Engineer: A tyrosine sits among leucines on the helical site of our target, a post-transcriptional regulator from Bacillales.

The target sequence is MNVGHEYDRFRTLVKPALESKLNEFRLLGYEKITEQELWDFLTKKKWKKVREEIHLYQIVQEILSVQVNEYMNFATVEAFKLTDFDINSEESRKELLK

The starting minibinder, 94 residues long, is MSEEEKDLIAALFLLIVHIIEVAIRLGAGDAAERIDRAADYVKSELRKFDDPEAEREVEEIEREAKEAVRERSEEGKEALVRRFRARFERLVRQ

Backbone model:
Amino acid sequence: MNVGHEYDRFRTLVKPALESKLNEFRLLGYEKITEQELWDFLTKKKWKKVREEIHLYQIVQEILSVQVNEYMNFATVEAFKLTDFDINSEESRKELLK
Amino acid sequence: MSEEEKDLIAALFLLIVHIIEVAIRLGAGDAAERIDRAADYVKSELRKFDDPEAEREVEEIEREAKEAVRERSEEGKEALVRRFRARFERLVRQ
């Protein structure tokens, strides 16, 4: 079950900004980043804490301010979380404790 | 004009300024075409608000950006981006 984010209500309205950022990433050589992956970064990392009052232009401003290196750092950490940390495995526990 | 309409207009100005910045810095030989498409999109959205002053401002931004691309001066391009962002800041403060 996917837990929603408070700013999900803006996603359709800000799609042109997301597309512009994705196009910027492509021009920088990062062609495989999807809109959903960018949205995951925004909601999980950039918007961990929501503002009490937020305006549409502020959401756009934050999308357009994303630097590809900060996205890539997030994506690397997320890939690590998904690949092979199995806390029920004795081998994984031994590696973690080293 | 409602707060929501002001927010959308400000968001459209942010969008075109950013697309122009990217086109100037990263667009290489097709920067002018990218600016043209962005300006067309933003103007089409602004027509929904019947705000001819905002539409004229976008046309001016587009013209200036295309001239800066043809000039090929890195200092001129950076000065233009700074000027466009200052316009946005004034718009938001209204």
């Amino acid at each position: 079950m996917n837990v929603g984010h408070e700013y999900d209500r803006f996603r359709t309205l800000v799609k042109p900004a997301l597309e512009s950022k994705l196009n910027e990433f492509r021009l920088l050589g990062y062609e495989k980043i999807t809109e959903q992956e960018l949205w995951d970064f925004l909601t999980k990392k950039k918007w961990k804490k929501v503002r009490e009052e937020i305006h549409l232009y502020q959401i756009v401003q934050e999308i357009l301010s994303v630097q590809v290196n900060e996205y890539m750092n997030f994506a690397t950490v997320e890939a690590f979380k998904l690949t092979d940390f199995d806390i029920n495995s004795e081998e994984s526990r031994k590696e973690l404790l080293k | 004009m409602s707060e929501e309409e002001k927010d959308l207009i400000a968001a459209l100005f942010l969008l075109i300024v950013h697309i122009i910045e990217v086109a100037i810095r990263l667009g290489a030989g097709d920067a002018a075409e990218r600016i043209d498409r962005a300006a067309d999109y933003v103007k089409s959205e602004l027509r929904k608000f019947d705000d001819p002053e905002a539409e004229r401002e976008v046309e001016e931004i587009e013209r200036e950006a295309k001239e800066a691309v043809r000039e090929r001066s890195e200092e001129g391009k950076e000065a233009l981006v700074r000027r466009f962002r200052a316009r946005f800041e004034r718009l938001v403060r209204q």

How do they meet?

Analyst: Every structure and outcome here is computed, with no experimental confirmation. The binder's first helix runs from target His55 and that tyrosine, Tyr57, past Ser20 and Glu24 to Leu27 and Leu28. Helices 2 and 4 add contacts.

Engineer: Each step is compared with the parent sequence, the best design so far. What does p.Ala10Val do?

Analyst: It makes no appreciable difference in silico. Either side chain rests against target Tyr57 from helix 1, but with valine present, binder Phe88 loses that ring, possibly cancelling any benefit. Alanine stays.

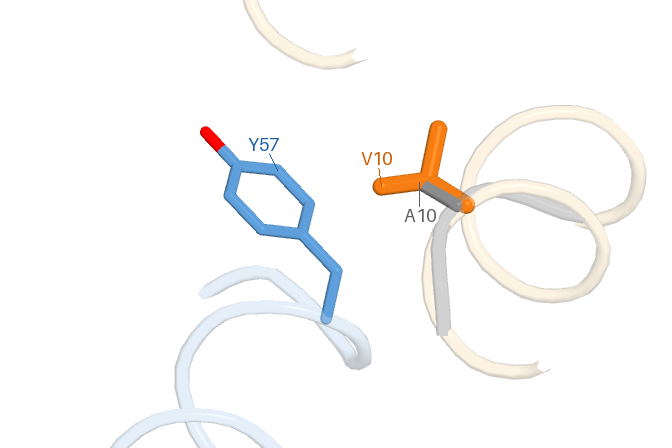
The p.Ala10Val mutation beside target Tyr57, with the old side chain gray, the new one orange and the target blue. These views use one predicted model apiece and draw its polar contacts as dashes; the text counts only contacts that most of the models share.

Engineer: And p.His18Asn?

Analyst: That is a predicted loss. Binder His18, on helix 1, hydrogen-bonds to target Glu24 and touches Leu64. Asparagine keeps the leucine contact but loses the bond, probably because it is too short.

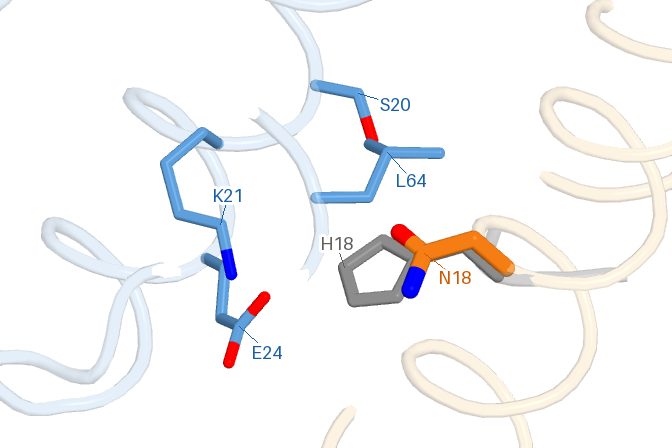
The p.His18Asn mutation among target Ser20, Lys21, Glu24 and Leu64.

Engineer: How about p.Ala11His?

Analyst: It underperforms in silico. Histidine meets target Leu56, Tyr57 and Val60 just as alanine does, so the contacts don't explain the result. A bulky, polar ring may fit this hydrophobic patch poorly.

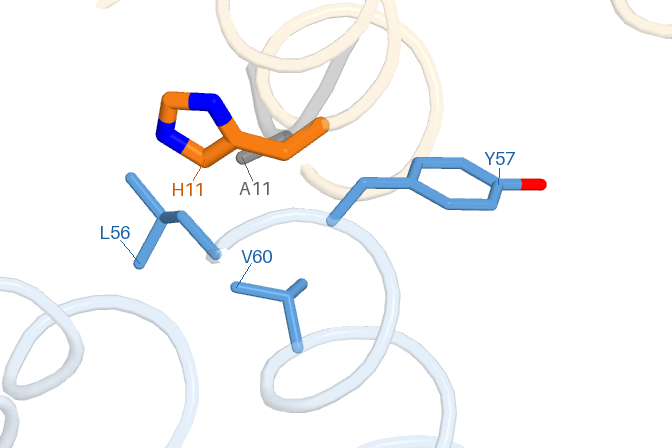
The p.Ala11His mutation with target Leu56, Tyr57 and Val60.

Engineer: What happens with p.Val22Leu?

Analyst: It is expected to enhance affinity and joins the parent sequence. Valine, on helix 1, lies against target Glu24, while the longer leucine also reaches Leu27. Binder His18 gains a hydrogen bond to target Ser20 as binder Ile19 eases away from it, and binder Arg34 trades target Leu27 for a bond to Asn23. Both the hydrophobic reach and these polar contacts may contribute.

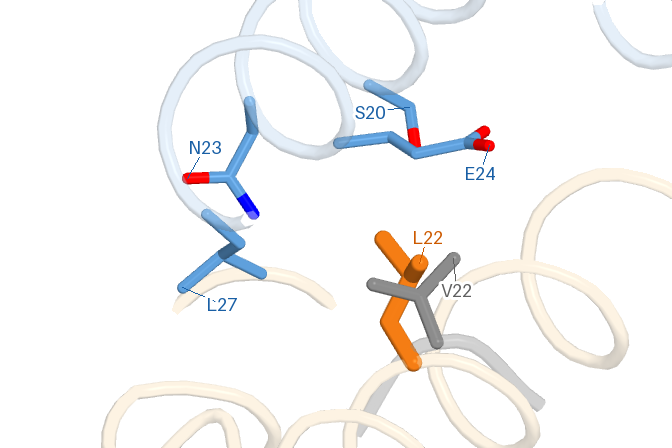
The p.Val22Leu mutation with target Ser20, Asn23, Glu24 and Leu27.

Engineer: What about p.Ala11Val + p.His18Phe + p.Arg37Met?

Analyst: Together they give a predicted loss. Binder Val11 adds target Leu56, which binder Asp7 and Leu8 lose. Phe18 lies against target Ser20, Lys21, Glu24 and Leu64 but cannot make histidine's hydrogen bonds. Position 37, on helix 2, has no lasting target contact either way. The missing bonds could matter, but this step cannot separate the mutations.

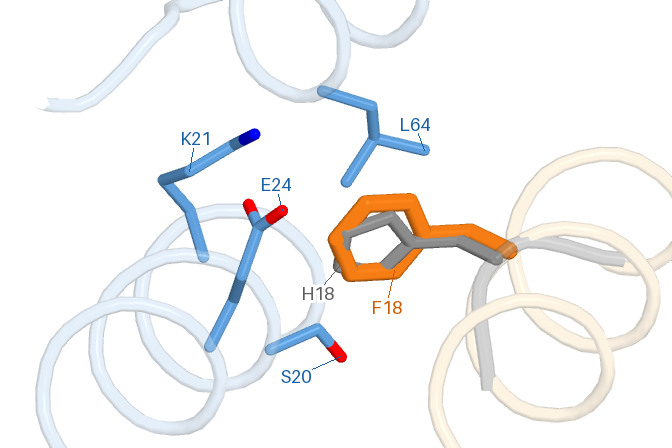
The p.His18Phe mutation among target Ser20, Lys21, Glu24 and Leu64.

Engineer: How does p.Gly27Lys fare?

Analyst: It underperforms by a wide margin in silico. Neither residue engages the target from this binder loop, yet His18 loses target Ser20 and Arg34 loosens against target Asn23. Glycine may allow a turn that lysine strains.

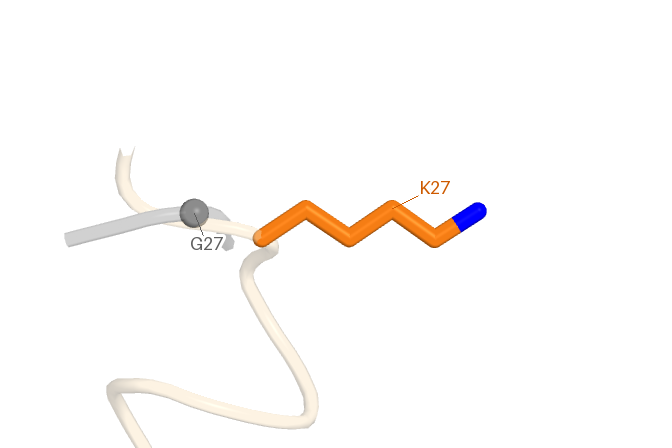
The p.Gly27Lys mutation, with no target residue near enough to draw.

Engineer: And p.Ala11Val alone?

Analyst: It is expected to reduce affinity sharply. In the parent sequence, Ala11 touches target Tyr57 and Val60, and valine adds Leu56. However, binder Leu8 loses that leucine, and farther off, binder Leu22 and Arg34 lose target Leu27 and the Asn23 bond, respectively. Since histidine also does worse here, I infer that a small side chain lets the helix sit properly.

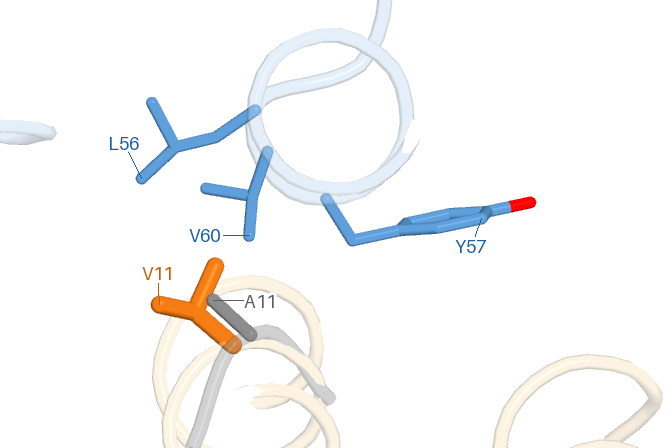
The p.Ala11Val mutation with target Leu56, Tyr57 and Val60.

Engineer: What does p.Leu46Ile give?

Analyst: A large predicted loss. Neither isomer has a steady hold on the target from helix 2, but binder Leu22 parts from target Leu27, and Arg34 from target Asn23. Branching nearer the backbone might disturb the binder's own packing.

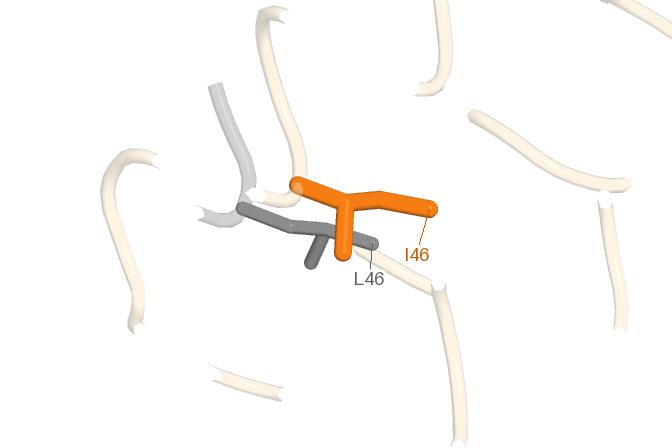
The p.Leu46Ile mutation, with the old binder laid onto the new pose and no target residue close enough to draw.

Engineer: Consider p.Ile19His + p.Leu26Arg + p.Glu45Ile.

Analyst: The prediction is essentially level, so the parent sequence stands. Binder His19 bonds to target Ser20, which isoleucine only grazes, while His18 loses its bond to that serine. Binder Arg26 keeps target Leu28 but gives up Leu27, and Ile45 scarcely reaches target Leu13, where glutamate rests. These changes may offset one another.

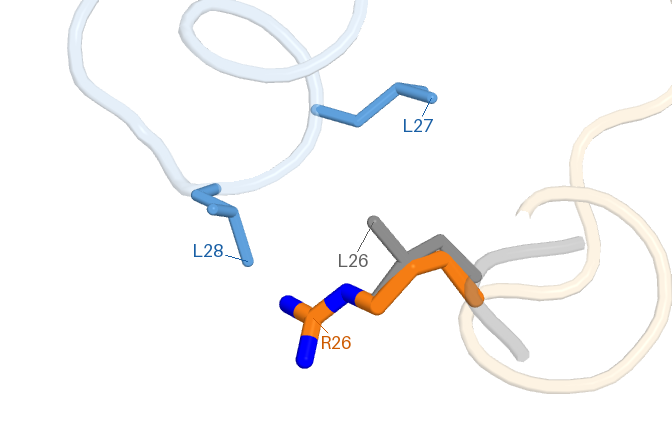
The p.Leu26Arg mutation beside target Leu27 and Leu28.

Engineer: And p.Asp7Glu + p.Leu15Phe + p.Tyr41Phe?

Analyst: That step is a large predicted loss, with no reliable placement of the binder. In the parent sequence, Asp7 bonds to target His55, Leu15 touches target Pro16, and Tyr41 bonds to the backbone of target Thr12. A longer acid, added bulk or a missing hydroxyl could each interfere, but none is isolated.

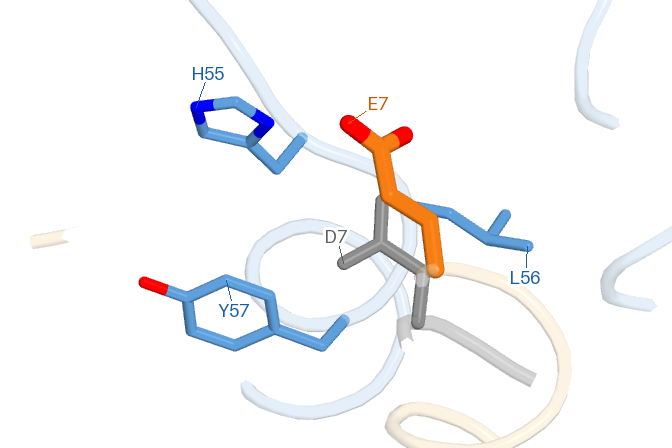
The p.Asp7Glu mutation with target His55, Leu56 and Tyr57.

Engineer: What is the effect of p.Ala79Glu?

Analyst: It is expected to reduce affinity greatly. This helix 4 position has no persistent target contact before or after, yet binder His18 loses target Ser20 and Leu22 loses target Leu27. A larger, charged residue may unsettle the helical bundle.

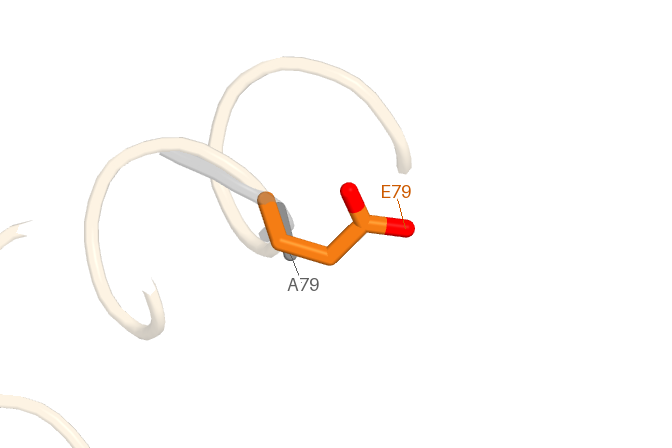
The p.Ala79Glu mutation, with the old binder laid onto the new pose and no target residue within drawing range.

Engineer: How about p.Tyr41Asn?

Analyst: It roughly ties in silico and is not kept. From helix 2, tyrosine bonds to the backbone of target Thr12 and covers Leu13 and Pro16, whereas asparagine merely brushes Pro16. Those contacts appear dispensable.

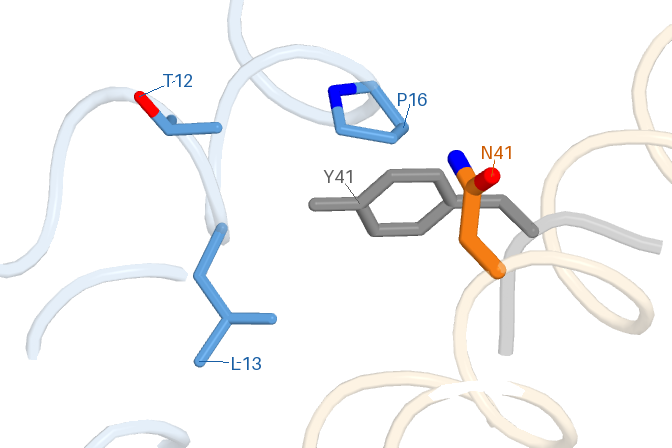
The p.Tyr41Asn mutation with target Thr12, Leu13 and Pro16.

Engineer: What comes of p.Asp7Ile + p.Leu14Asn + p.Leu15Gln?

Analyst: It underperforms severely in silico, and the binder's position becomes uncertain. Isoleucine cannot reproduce aspartate's bond to target His55. Polar amides also replace Leu14, which lies against target Tyr57 and Gln61, and Leu15, against target Pro16. Losing that hydrophobic surface is a plausible cause, though the effects are entangled.

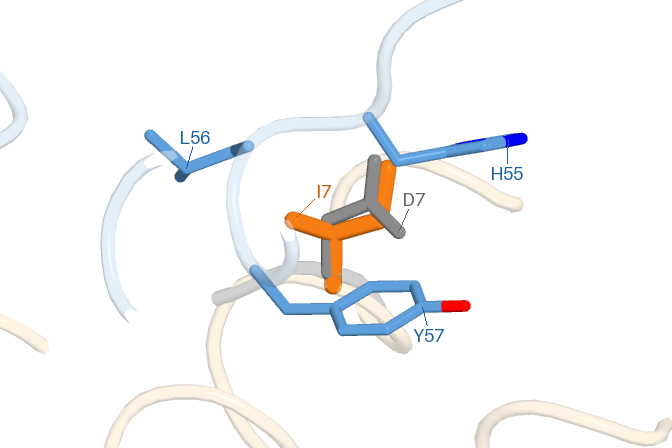
The p.Asp7Ile mutation near target His55, Leu56 and Tyr57, with the variant laid onto the earlier design's pose.

Engineer: And p.Leu14Arg + p.Ala28Ser + p.Arg37Lys?

Analyst: The predicted loss is large, and no trustworthy arrangement emerges. In the parent sequence, loop residue Ala28 only skims target Leu27, and Arg37 has no stable target partner. Placing a charge where Leu14 meets target Tyr57 and Gln61 is my main suspect, but the other mutations cannot be excluded.

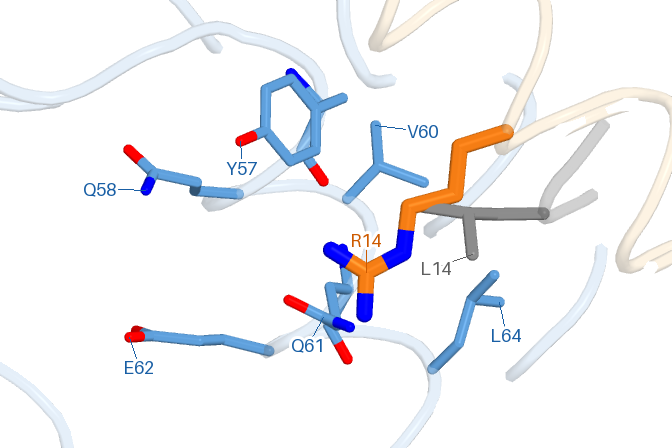
The p.Leu14Arg mutation near target Tyr57, Val60, Gln61 and Leu64, with the variant laid onto the earlier design's pose.

Engineer: What about p.Phe13Tyr + p.Ala32Glu + p.Glu71Ser?

Analyst: It outperforms the parent sequence in silico, and all three mutations carry forward. They lie on helices 1, 2 and 3, without steady target contact before or after. Binder Leu15 gains target Ala17, while Ala11 loses target Tyr57. The Ala17 contact also appears in poorer variants, so the contacts don't explain this result.

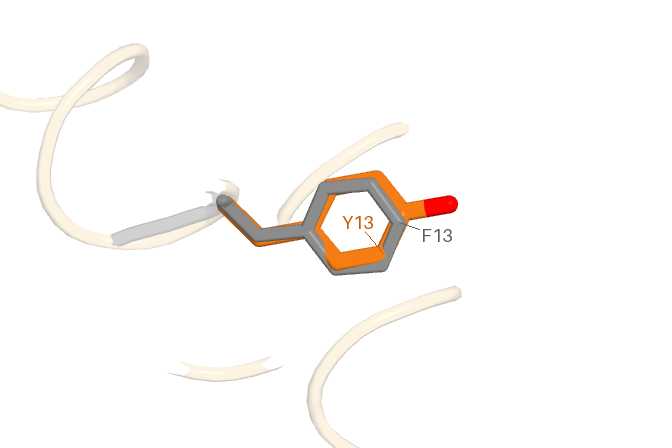
The p.Phe13Tyr mutation, with no target residue near enough to show.

Engineer: And p.Phe88Tyr?

Analyst: Predicted affinity is about unchanged, so phenylalanine stays. Either ring leans on target Tyr57 from helix 4, and the hydroxyl seems to add nothing.

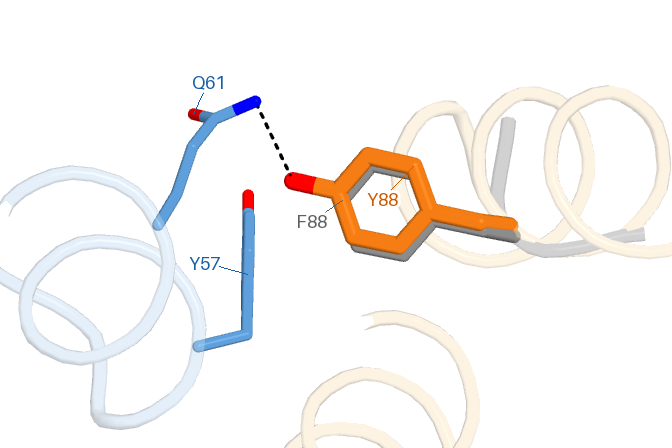
The p.Phe88Tyr mutation beside target Tyr57 and Gln61.

Engineer: Which design is best overall?

Analyst: The one carrying p.Phe13Tyr + p.Val22Leu + p.Ala32Glu + p.Glu71Ser. It far outperforms the start in silico and has a confidently predicted interface.

Its sequence is MSEEEKDLIAALYLLIVHIIELAIRLGAGDAEERIDRAADYVKSELRKFDDPEAEREVEEIEREAKEAVRSRSEEGKEALVRRFRARFERLVRQ

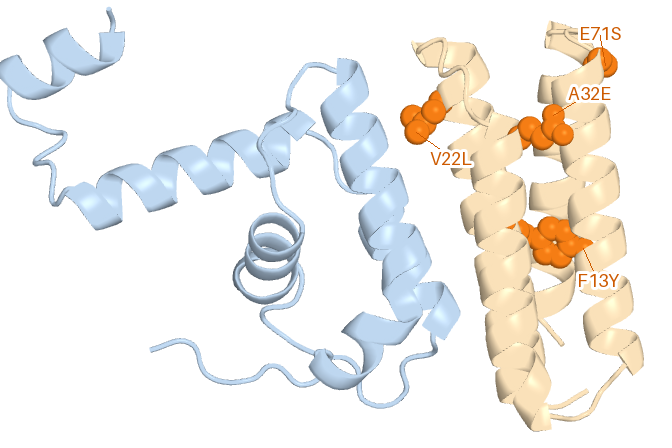
The final complex, with the target pale blue, the binder pale orange and side chains that differ from the start as orange spheres.

Engineer: So what does this target want from a binder?

Analyst: The predictions favor a largely hydrophobic helix face with well-placed polar anchors. Binder Ala10, Leu14, Phe88 and Val92 surround target Tyr57, a small Ala11 sits against target Val60, and Leu15 covers target Pro16 and Ala17. Leucine is preferred to valine at binder position 22, where it joins Leu26 on target Leu27. For polar contacts, binder His18 bonds to target Ser20 and Glu24, Asp7 to target His55, and Arg34 to target Asn23, though only the histidine is tested alone.

Valine at binder position 10, asparagine at 41 and tyrosine at 88 appear tolerated. The predictions disfavor enlarging Ala11, shortening His18 and, judging only from combined mutations, making Leu14 or Leu15 polar. They also favor keeping binder Gly27, Leu46 and Ala79, which have no steady target contact but may hold the interface in shape.